User: The target is thiol reductase thioredoxin from the Bacillus cereus group.

Target sequence: MIILLCIAIFIEKKQDRIAEKDYYSNTISFSDLRKNIGDKKEQIVYFYQTSCIHCKKVSPIIVPLAKKLGIDMKVINIENVDSVWDEYNIVGTPTIIHFKDGKEKGRISGENSSREFKKWFAQIKVK

Starting antibody Fv, heavy (HC) and light (LC) chains each numbered sequentially: VH: QVQLVQSGAEVKKPGASVKVSCKASGYSVTSYNMHWVRQAPGQGLEWMGRIDRLLDLKKYAPRLQDRVTMTRDTSTSTVYMELSSLRSEDTAVYYCARIRLRSPDSYWGQGTTVTVSS VL: DVVMTQSPLSLPVTLGQPASISCKSSQSVQFWDGDNWLHWFQQRPGQSPRRLIYKASNRDSGVPDRFSGSGSGTDFTLKISRVEAEDVGVYYCMQSMHEPWTFGQGTRLEIK

The predicted pose of the binder on its target:
């Protein structure tokens, strides 16, 4: 019984490390994000939480897709950072926001199909 | 104690502009976004938009986006809402508000009456 | 825009009796994590609005526990278990799931 619990904890820990390595390595700090927006640099930012079940489903779709399309999508963990949720009016995760020219150009939130994400990223790339 | 104090009442003619101020005290105006909401006489509430706490990042209600401008002066802890090309239907009380949606604190200014008449 | 429809629009209530206000949205205001982005405001005569309830069921600081919110998706209710004289005013629901944020028409609560 104790051995089975230890195995389950180990498996979960390994899965978290794989997800972190594969999907959440291209980080940005909150201060750098604000600086870049203020400098009118284009930013495509994926707001996520480690505990977010929908993020775990969406990240394997959007992270490889952004790389394939040549989009430098930064990731930022907002778990337990309530002020950031209010600042960007985030109603939940996953949320991707496109900033350009010091303005929010668009966002996509939640669990969407691969086709919907492809469409949204294609609109960013044209802009 | 958090307090939002707005500028005084205004009477304007159609076609003019109005600029309402909202001075924040008891907290740093750079800590939270500011929202604007208006209420026509005998009517309900209409969200006008918000301005970001630090950046010139704004979101306006689509009905108003061509006529509304929100700005901030951090040196005076003041947020401004300007509405141009005024019409009689813009007659309303205008409120600034610090609204947080994930926690219990919400603060409103006392309101500024703007009357648009010929 | 998301249309928020309140009923009733006028609510005369006897002191000490319960009151109930309905709010229906034209689109879901629930995120897939289950959170409902629906809020309740009170405006007493001659005063600024005051938030009572955020995210459907959470009371703001200093709001008496006779106020409670419930509902999900598109259908929400504000209840006052025992109406007091100070509860006279207009009550608004507001959704923040979709931009622009939109309010209901208001429900005027009066003591009969």
């Amino acid at each position: 019984m104790i051995i089975l619990l230890c195995i389950a904890i180990f498996i979960e820990k390994k899965q978290d490390r794989i997800a972190e390595k594969d999907y959440y390595s291209n980080t940005i700090s909150f201060s750098d994000l604000r600086k870049n927006i203020g400098d009118k640099k284009e930013q495509i930012v994926y707001f996520y939480q480690t505990s977010c079940i929908h993020c775990k489903k969406v990240s394997p779709i959007i992270v490889p897709l952004a790389k394939k399309l040549g989009i430098d999508m930064k990731v930022i963990n907002i778990e337990n950072v309530d002020s950031v949720w209010d600042e960007y009016n985030i109603v939940g995760t996953p949320t991707i926001i496109h900033f350009k020219d010091g303005k929010e150009k668009g966002r996509i939130s939640g669990e969407n199909s691969s086709r919907e994400f492809k469409k949204w990223f294609a609109q960013i790339k044209v802009k | 104690q958090v307090q939002l104090v707005q500028s005084g009442a205004e009477v304007k003619k159609p076609g003019a502009s109005v600029k309402v101020s909202c001075k924040a005290s008891g907290y740093s105006v750079t800590s939270y976004n500011m929202h604007w909401v208006r209420q026509a006489p005998g009517q309900g509430l209409e969200w006008m938009g918000r301005i970001d706490r630090l950046l010139d990042l704004k979101k306006y209600a689509p009905r108003l986006q061509d006529r509304v401008t929100m700005t901030r002066d951090t040196s005076t802890s003041t947020v401004y809402m300007e509405l141009s090309s005024l019409r009689s239907e813009d007659t309303a009380v205008y409120y600034c508000a610090r609204i947080r949606l994930r926690s219990p604190d919400s603060y409103w200014g006392q309101g500024t009456t703007v009357t648009v008449s010929s | 825009d998301v249309v928020m429809t309140q009923s009733p629009l006028s609510l005369p209530v006897t002191l000490g009796q319960p009151a109930s206000i309905s709010c229906k949205s034209s689109q879901s205001v629930q995120f897939w994590d289950g959170d409902n982005w629906l809020h309740w405001f009170q405006q007493r005569p001659g005063q600024s609005p005051r938030r009572l309830i955020y995210k459907a069921s959470n009371r703001d600081s200093g709001v008496p526990d006779r106020f409670s919110g419930s509902g999900s998706g598109t259908d929400f209710t504000l209840k006052i278990s025992r109406v007091e004289a100070e509860d006279v005013g207009v009550y608004y629901c507001m959704q923040s799931m979709h931009e622009p944020w939109t309010f209901g028409q208001g429900t005027r609560l009066e003591i009969k």

Expert: Every structure and binding outcome here comes from a model, not a measurement.

User: Is the design with HC L55Q, LC W32S and LC W37S better, worse or the same for binding?

Expert: Predicted to be far worse, with no reliable pose. HC Leu55 rests against target Ile37, LC Trp32 against target His54 and Ser109 to Glu111, and LC Trp37 against target Val91. Polar replacements probably sacrifice that packing. The start remains the working design.

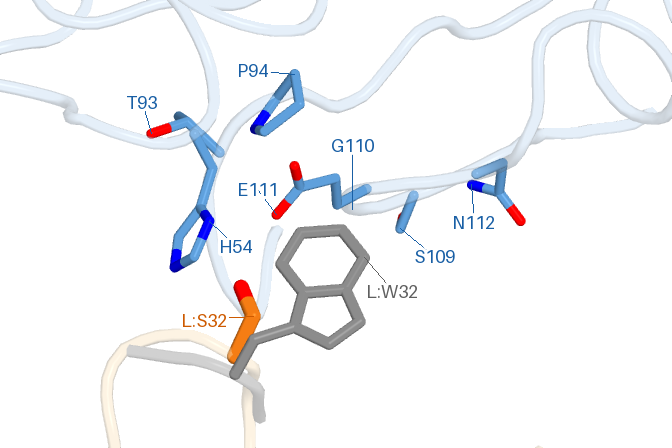
LC W32S overlaid on the earlier pose, old side chain gray, new orange, and target residues including His54 and Glu111 blue. These views use one predicted model apiece and draw its polar contacts as dashes; the text counts only contacts that most of the models share.

User: Would HC R50L, HC D56N and LC W37V strengthen the grip?

Expert: No, the predicted grip weakens sharply. HC Arg50 lies against target Asn89, while HC Asp56 only grazes target Gly102. No convincing complex emerges, but valine cannot reproduce LC Trp37's hydrogen bond to the target's Val91 backbone.

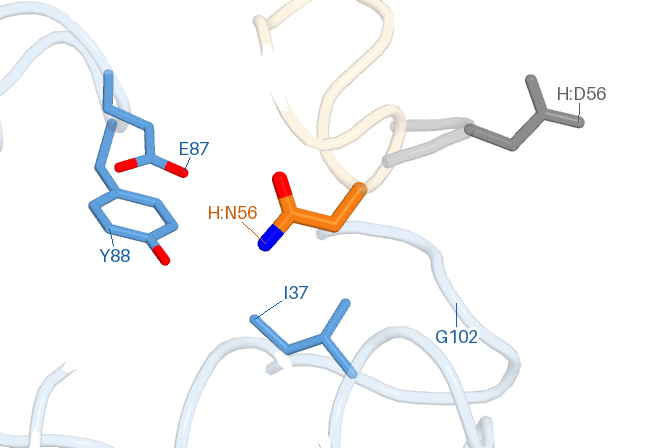
HC D56N overlaid on the earlier pose, with target Tyr88 and Gly102.

User: Are LC W32F, W37Y and W101Y likely to strengthen binding?

Expert: No, they are expected to weaken it greatly. LC Trp32 and Trp37 nestle against the target, while LC Trp101 brushes target Asn89. The new rings cannot be placed reliably, but aromatic character alone seems insufficient at one or more positions.

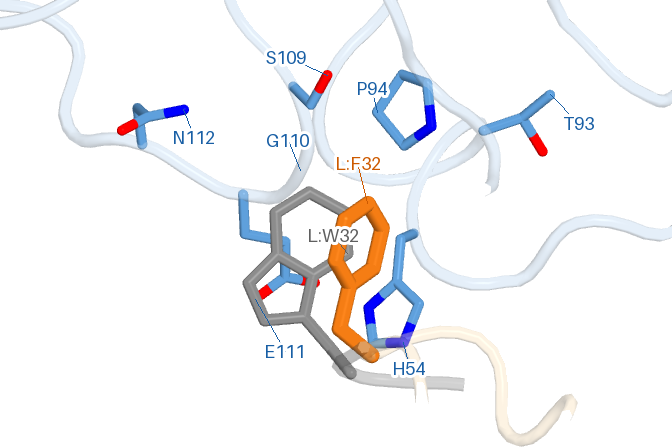
LC W32F with target His54, Ser109 and Gly110.

User: Evaluate HC N33Y, R50W and R53N: better binder, worse or equivalent?

Expert: A far worse predicted binder, with no settled pose. HC Asn33 hydrogen-bonds to the backbone of target Asp86 and Glu87, and HC Arg53 forms a salt bridge with that glutamate. Asparagine removes the charge, and the bulky rings may crowd the site.

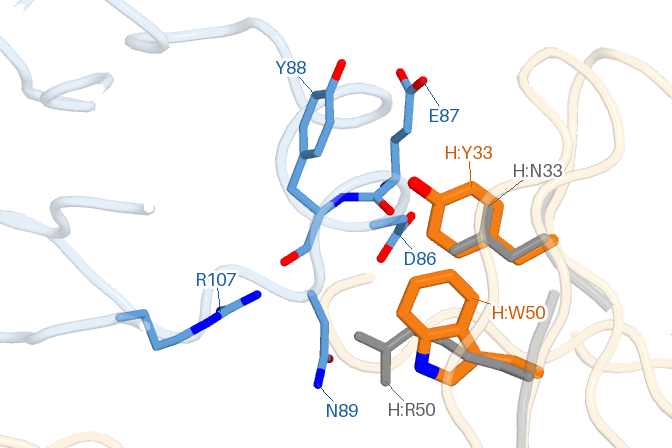
HC N33Y and R50W overlaid on the earlier pose, with target Asp86, Glu87 and Asn89.

User: Do HC M34I and L101R improve recognition?

Expert: Yes, predicted recognition improves, and both join the working design. HC Leu101 hardly reaches target Asp86 and Asn89. Arginine forms a salt bridge with target Asp86 and hydrogen-bonds to target Asn89 and the backbone of Trp85 and Ile90, although HC Arg100 loses its own bridge to that aspartate. HC position 34 makes no steady contact either way, so the long, charged arginine is the likelier contributor, though it is not tested alone.

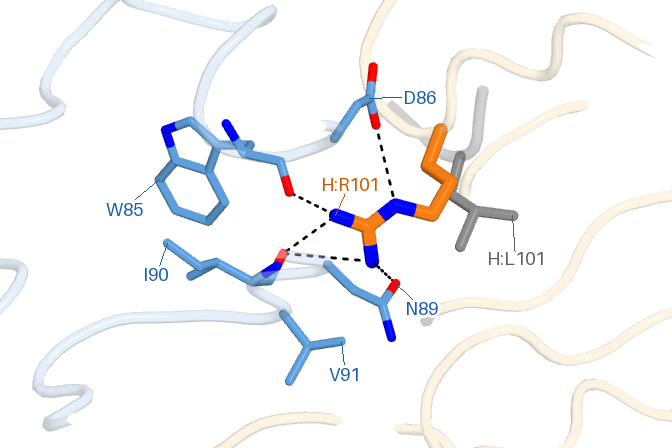
HC L101R with target Trp85, Asp86, Asn89 and Ile90.

User: Is adding HC R53T, L57I and R101H better, worse or the same?

Expert: Far worse in the prediction, which finds no dependable pose. HC Arg53 pairs with target Glu87, and HC Leu57 touches target Lys103. Threonine cannot keep that salt bridge, and the shorter, mostly neutral histidine probably cannot sustain HC Arg101's network.

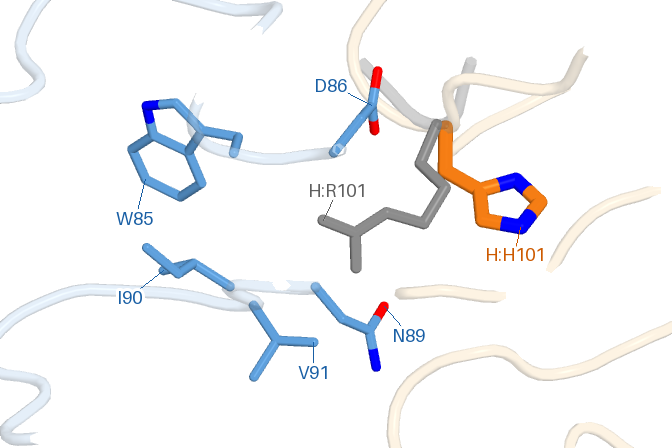
HC R101H overlaid on the earlier pose, with target Asp86 and Asn89.

User: Would HC L54T, HC R102Y and LC S96N tighten the grip?

Expert: No, the modelled grip is much weaker and the placement uncertain. HC Leu54 meets target Arg34, LC Ser96 skims target Val91, and HC Arg102 lies on target Trp85 while pairing with target Asp82. Losing that charge pair may contribute.

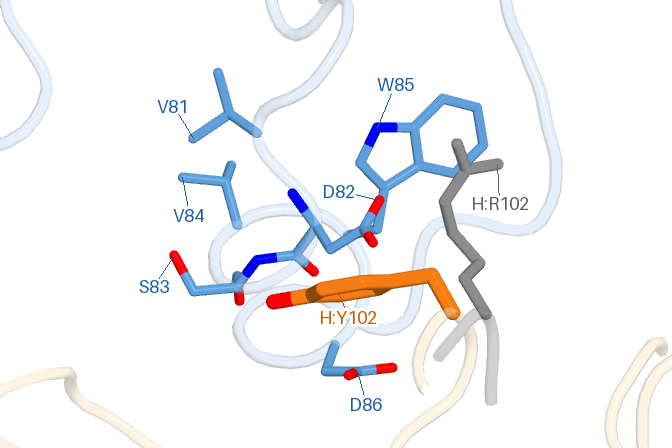
HC R102Y overlaid on the earlier pose, with target Asp82 and Trp85.

User: Are HC N33Y, HC S103K and LC W37L likely to help binding?

Expert: No, a large loss is predicted, without a clear pose. All three original side chains make hydrogen bonds: HC Ser103 to target Asp82, and HC Asn33 and LC Trp37 to the target's backbone. The replacements may disrupt any of these.

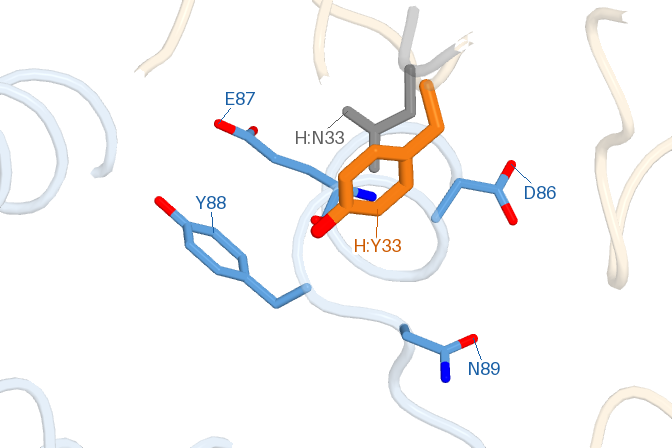
HC N33Y overlaid on the earlier pose, with target Asp86 and Glu87.

User: Evaluate HC T30D, HC L54E and LC S96A: better, worse or equivalent?

Expert: A better predicted binder, so the working design takes all three. HC Asp30 now grazes target Ser83, HC Glu54 touches target Arg34 more lightly than leucine, and LC Ala96 still skims target Val91. Elsewhere, HC Tyr32 settles against target Arg34 and Glu87, and HC Asp52 pairs with that arginine, while HC Arg101 loses its salt bridge. Added negative charge may suit target Arg34, but the contacts single out no mutation.

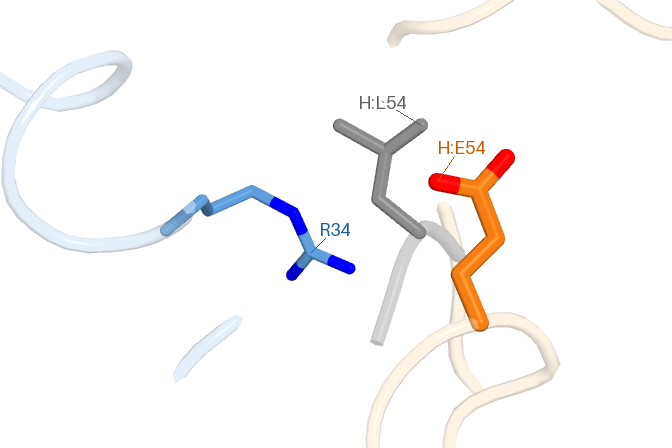
HC L54E with target Arg34.

User: Do HC N33D and E54D improve recognition?

Expert: No, computed recognition worsens greatly, leaving no trustworthy pose. Aspartate cannot donate HC Asn33's hydrogen bonds and would put negative charge beside target Asp86 and Glu87. That seems likelier to matter than shortening HC Glu54, which scarcely meets target Arg34.

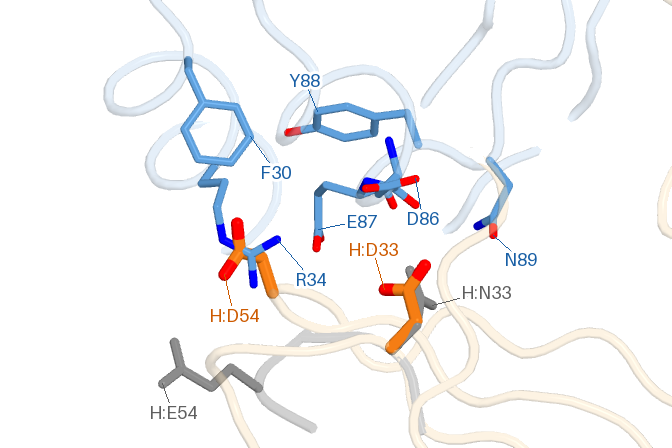
HC N33D and E54D overlaid on the earlier pose, with target Arg34, Asp86 and Glu87.

User: Thinking about HC D52N. Worth it?

Expert: Probably, yes. A gain in binding is predicted, and it enters the working design. HC Asp52 bridges to target Arg34 but sits near the like-charged target Glu87. Asparagine gives up the bridge and just brushes the glutamate, suggesting that relieving repulsion matters more. HC Leu57 also gains contact with target Tyr88, and HC Arg101 with target Trp85.

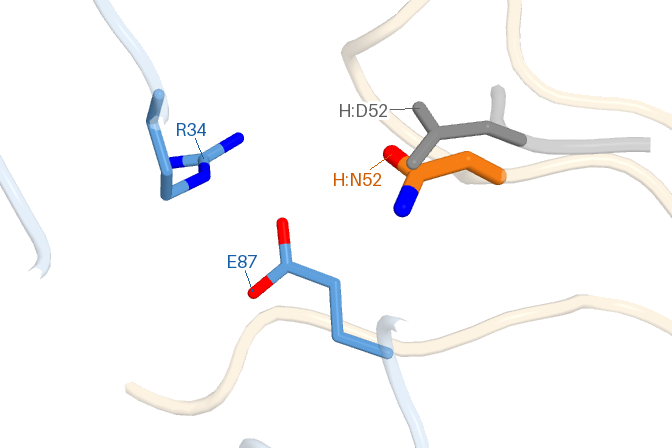
HC D52N with target Arg34 and Glu87.

User: Is LC W37L alone better, worse or the same?

Expert: Worse, by prediction, so tryptophan stays. LC Trp37 lies against target Trp85 and Val91 and hydrogen-bonds to the latter's backbone, whereas leucine makes no lasting contact. LC Phe31 also loses target Ser109 and Gly110. The indole ring apparently supplies both reach and a well-placed donor.

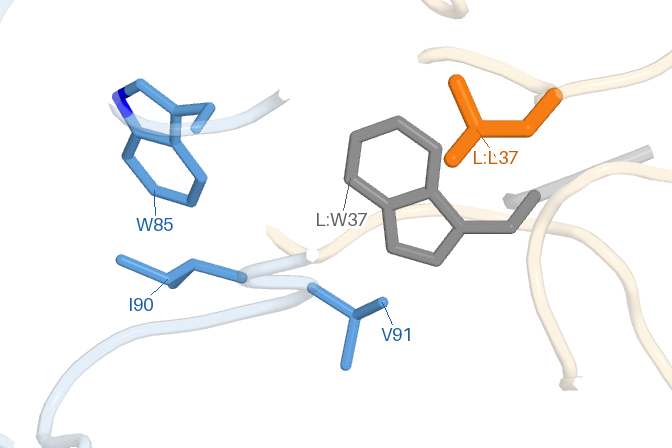
LC W37L with target Trp85, Ile90 and Val91.

User: Would HC R50K, HC R100H and LC F31L strengthen the grip?

Expert: No, the expected grip is far weaker, with the pose unresolved. HC Arg50 contacts target Asn89, and HC Arg100 grazes target Asp86. LC Phe31 spans target Val91 to Thr93, Ser109 and Gly110, a surface leucine may cover poorly.

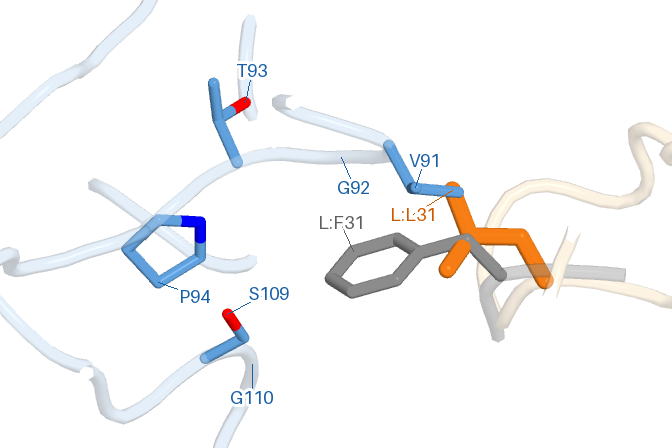
LC F31L with target Val91, Thr93 and Gly110.

User: Are HC N33H and L55Y likely to strengthen binding?

Expert: No, predicted binding falls steeply. HC Asn33 bonds to the target's backbone, and HC Leu55 fits against target Arg34 and Ile37. Larger rings may not fit, though there is no credible pose to confirm it.

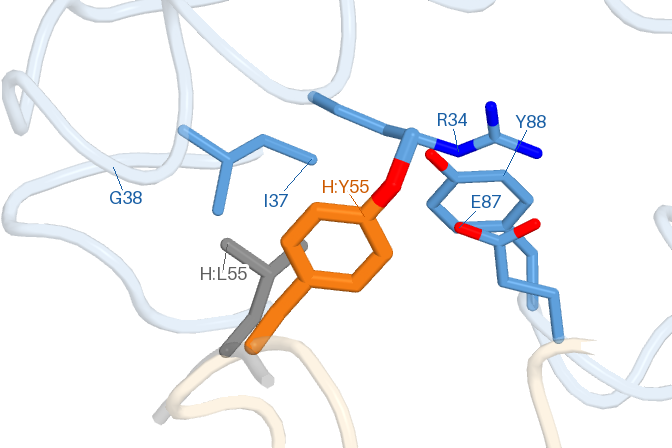
HC L55Y with target Arg34 and Ile37.

User: Evaluate HC D56E: better, worse or equivalent?

Expert: About equivalent in predicted binding, so aspartate stays. HC Asp56 forms a salt bridge with target Lys103, while glutamate only brushes target Gly102 and Lys103. The bridge may matter little, or be offset by HC Arg101 gaining a hydrogen bond to the target's Ile90 backbone.

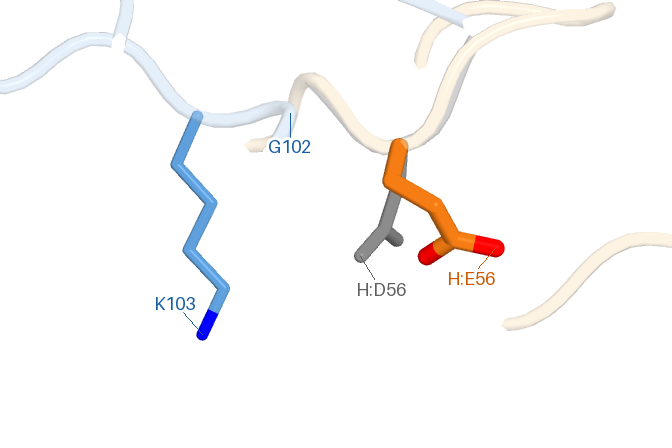
HC D56E with target Gly102 and Lys103.

User: Which design is best overall?

Expert: The one carrying HC T30D, M34I, D52N, L54E and L101R with LC S96A. It is predicted to bind far better than the start, with a confidently modelled interface.

Its sequence: VH: QVQLVQSGAEVKKPGASVKVSCKASGYSVDSYNIHWVRQAPGQGLEWMGRINRELDLKKYAPRLQDRVTMTRDTSTSTVYMELSSLRSEDTAVYYCARIRRRSPDSYWGQGTTVTVSS VL: DVVMTQSPLSLPVTLGQPASISCKSSQSVQFWDGDNWLHWFQQRPGQSPRRLIYKASNRDSGVPDRFSGSGSGTDFTLKISRVEAEDVGVYYCMQAMHEPWTFGQGTRLEIK

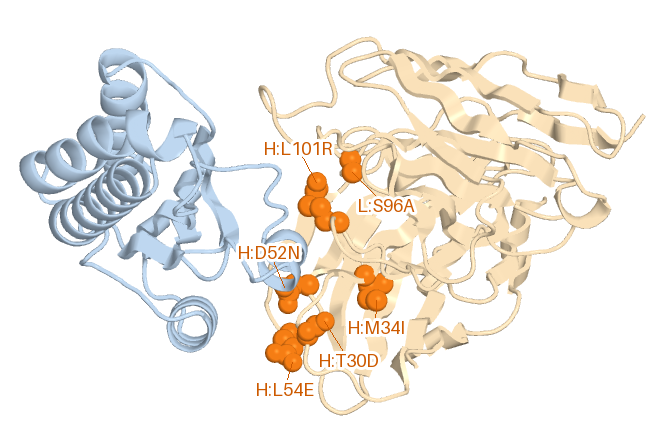
The final complex, target pale blue and binder pale orange, with mutated side chains as orange spheres.

User: What does this target want from a binder?

Expert: The predictions favor arginines at HC 101 and 102, facing target Asp82, Trp85 and Asp86, and neutral asparagines at HC 33 and 52, near target Glu87. They favor large aromatics along the target's loops: LC Phe31, LC Trp32 and, most clearly, LC Trp37 at target Val91. HC Leu55 and Leu57 supply hydrophobic contact with target Ile37, Tyr88 and Phe99, while HC 56 accepts either acidic residue.

They argue against shrinking the LC aromatics, putting negative charge at HC 33 or 52, placing rings at HC 33, or replacing those arginines. Only HC 52, HC 56 and LC 37 are mutated alone, so the other preferences are inferred from contacts and combined mutations.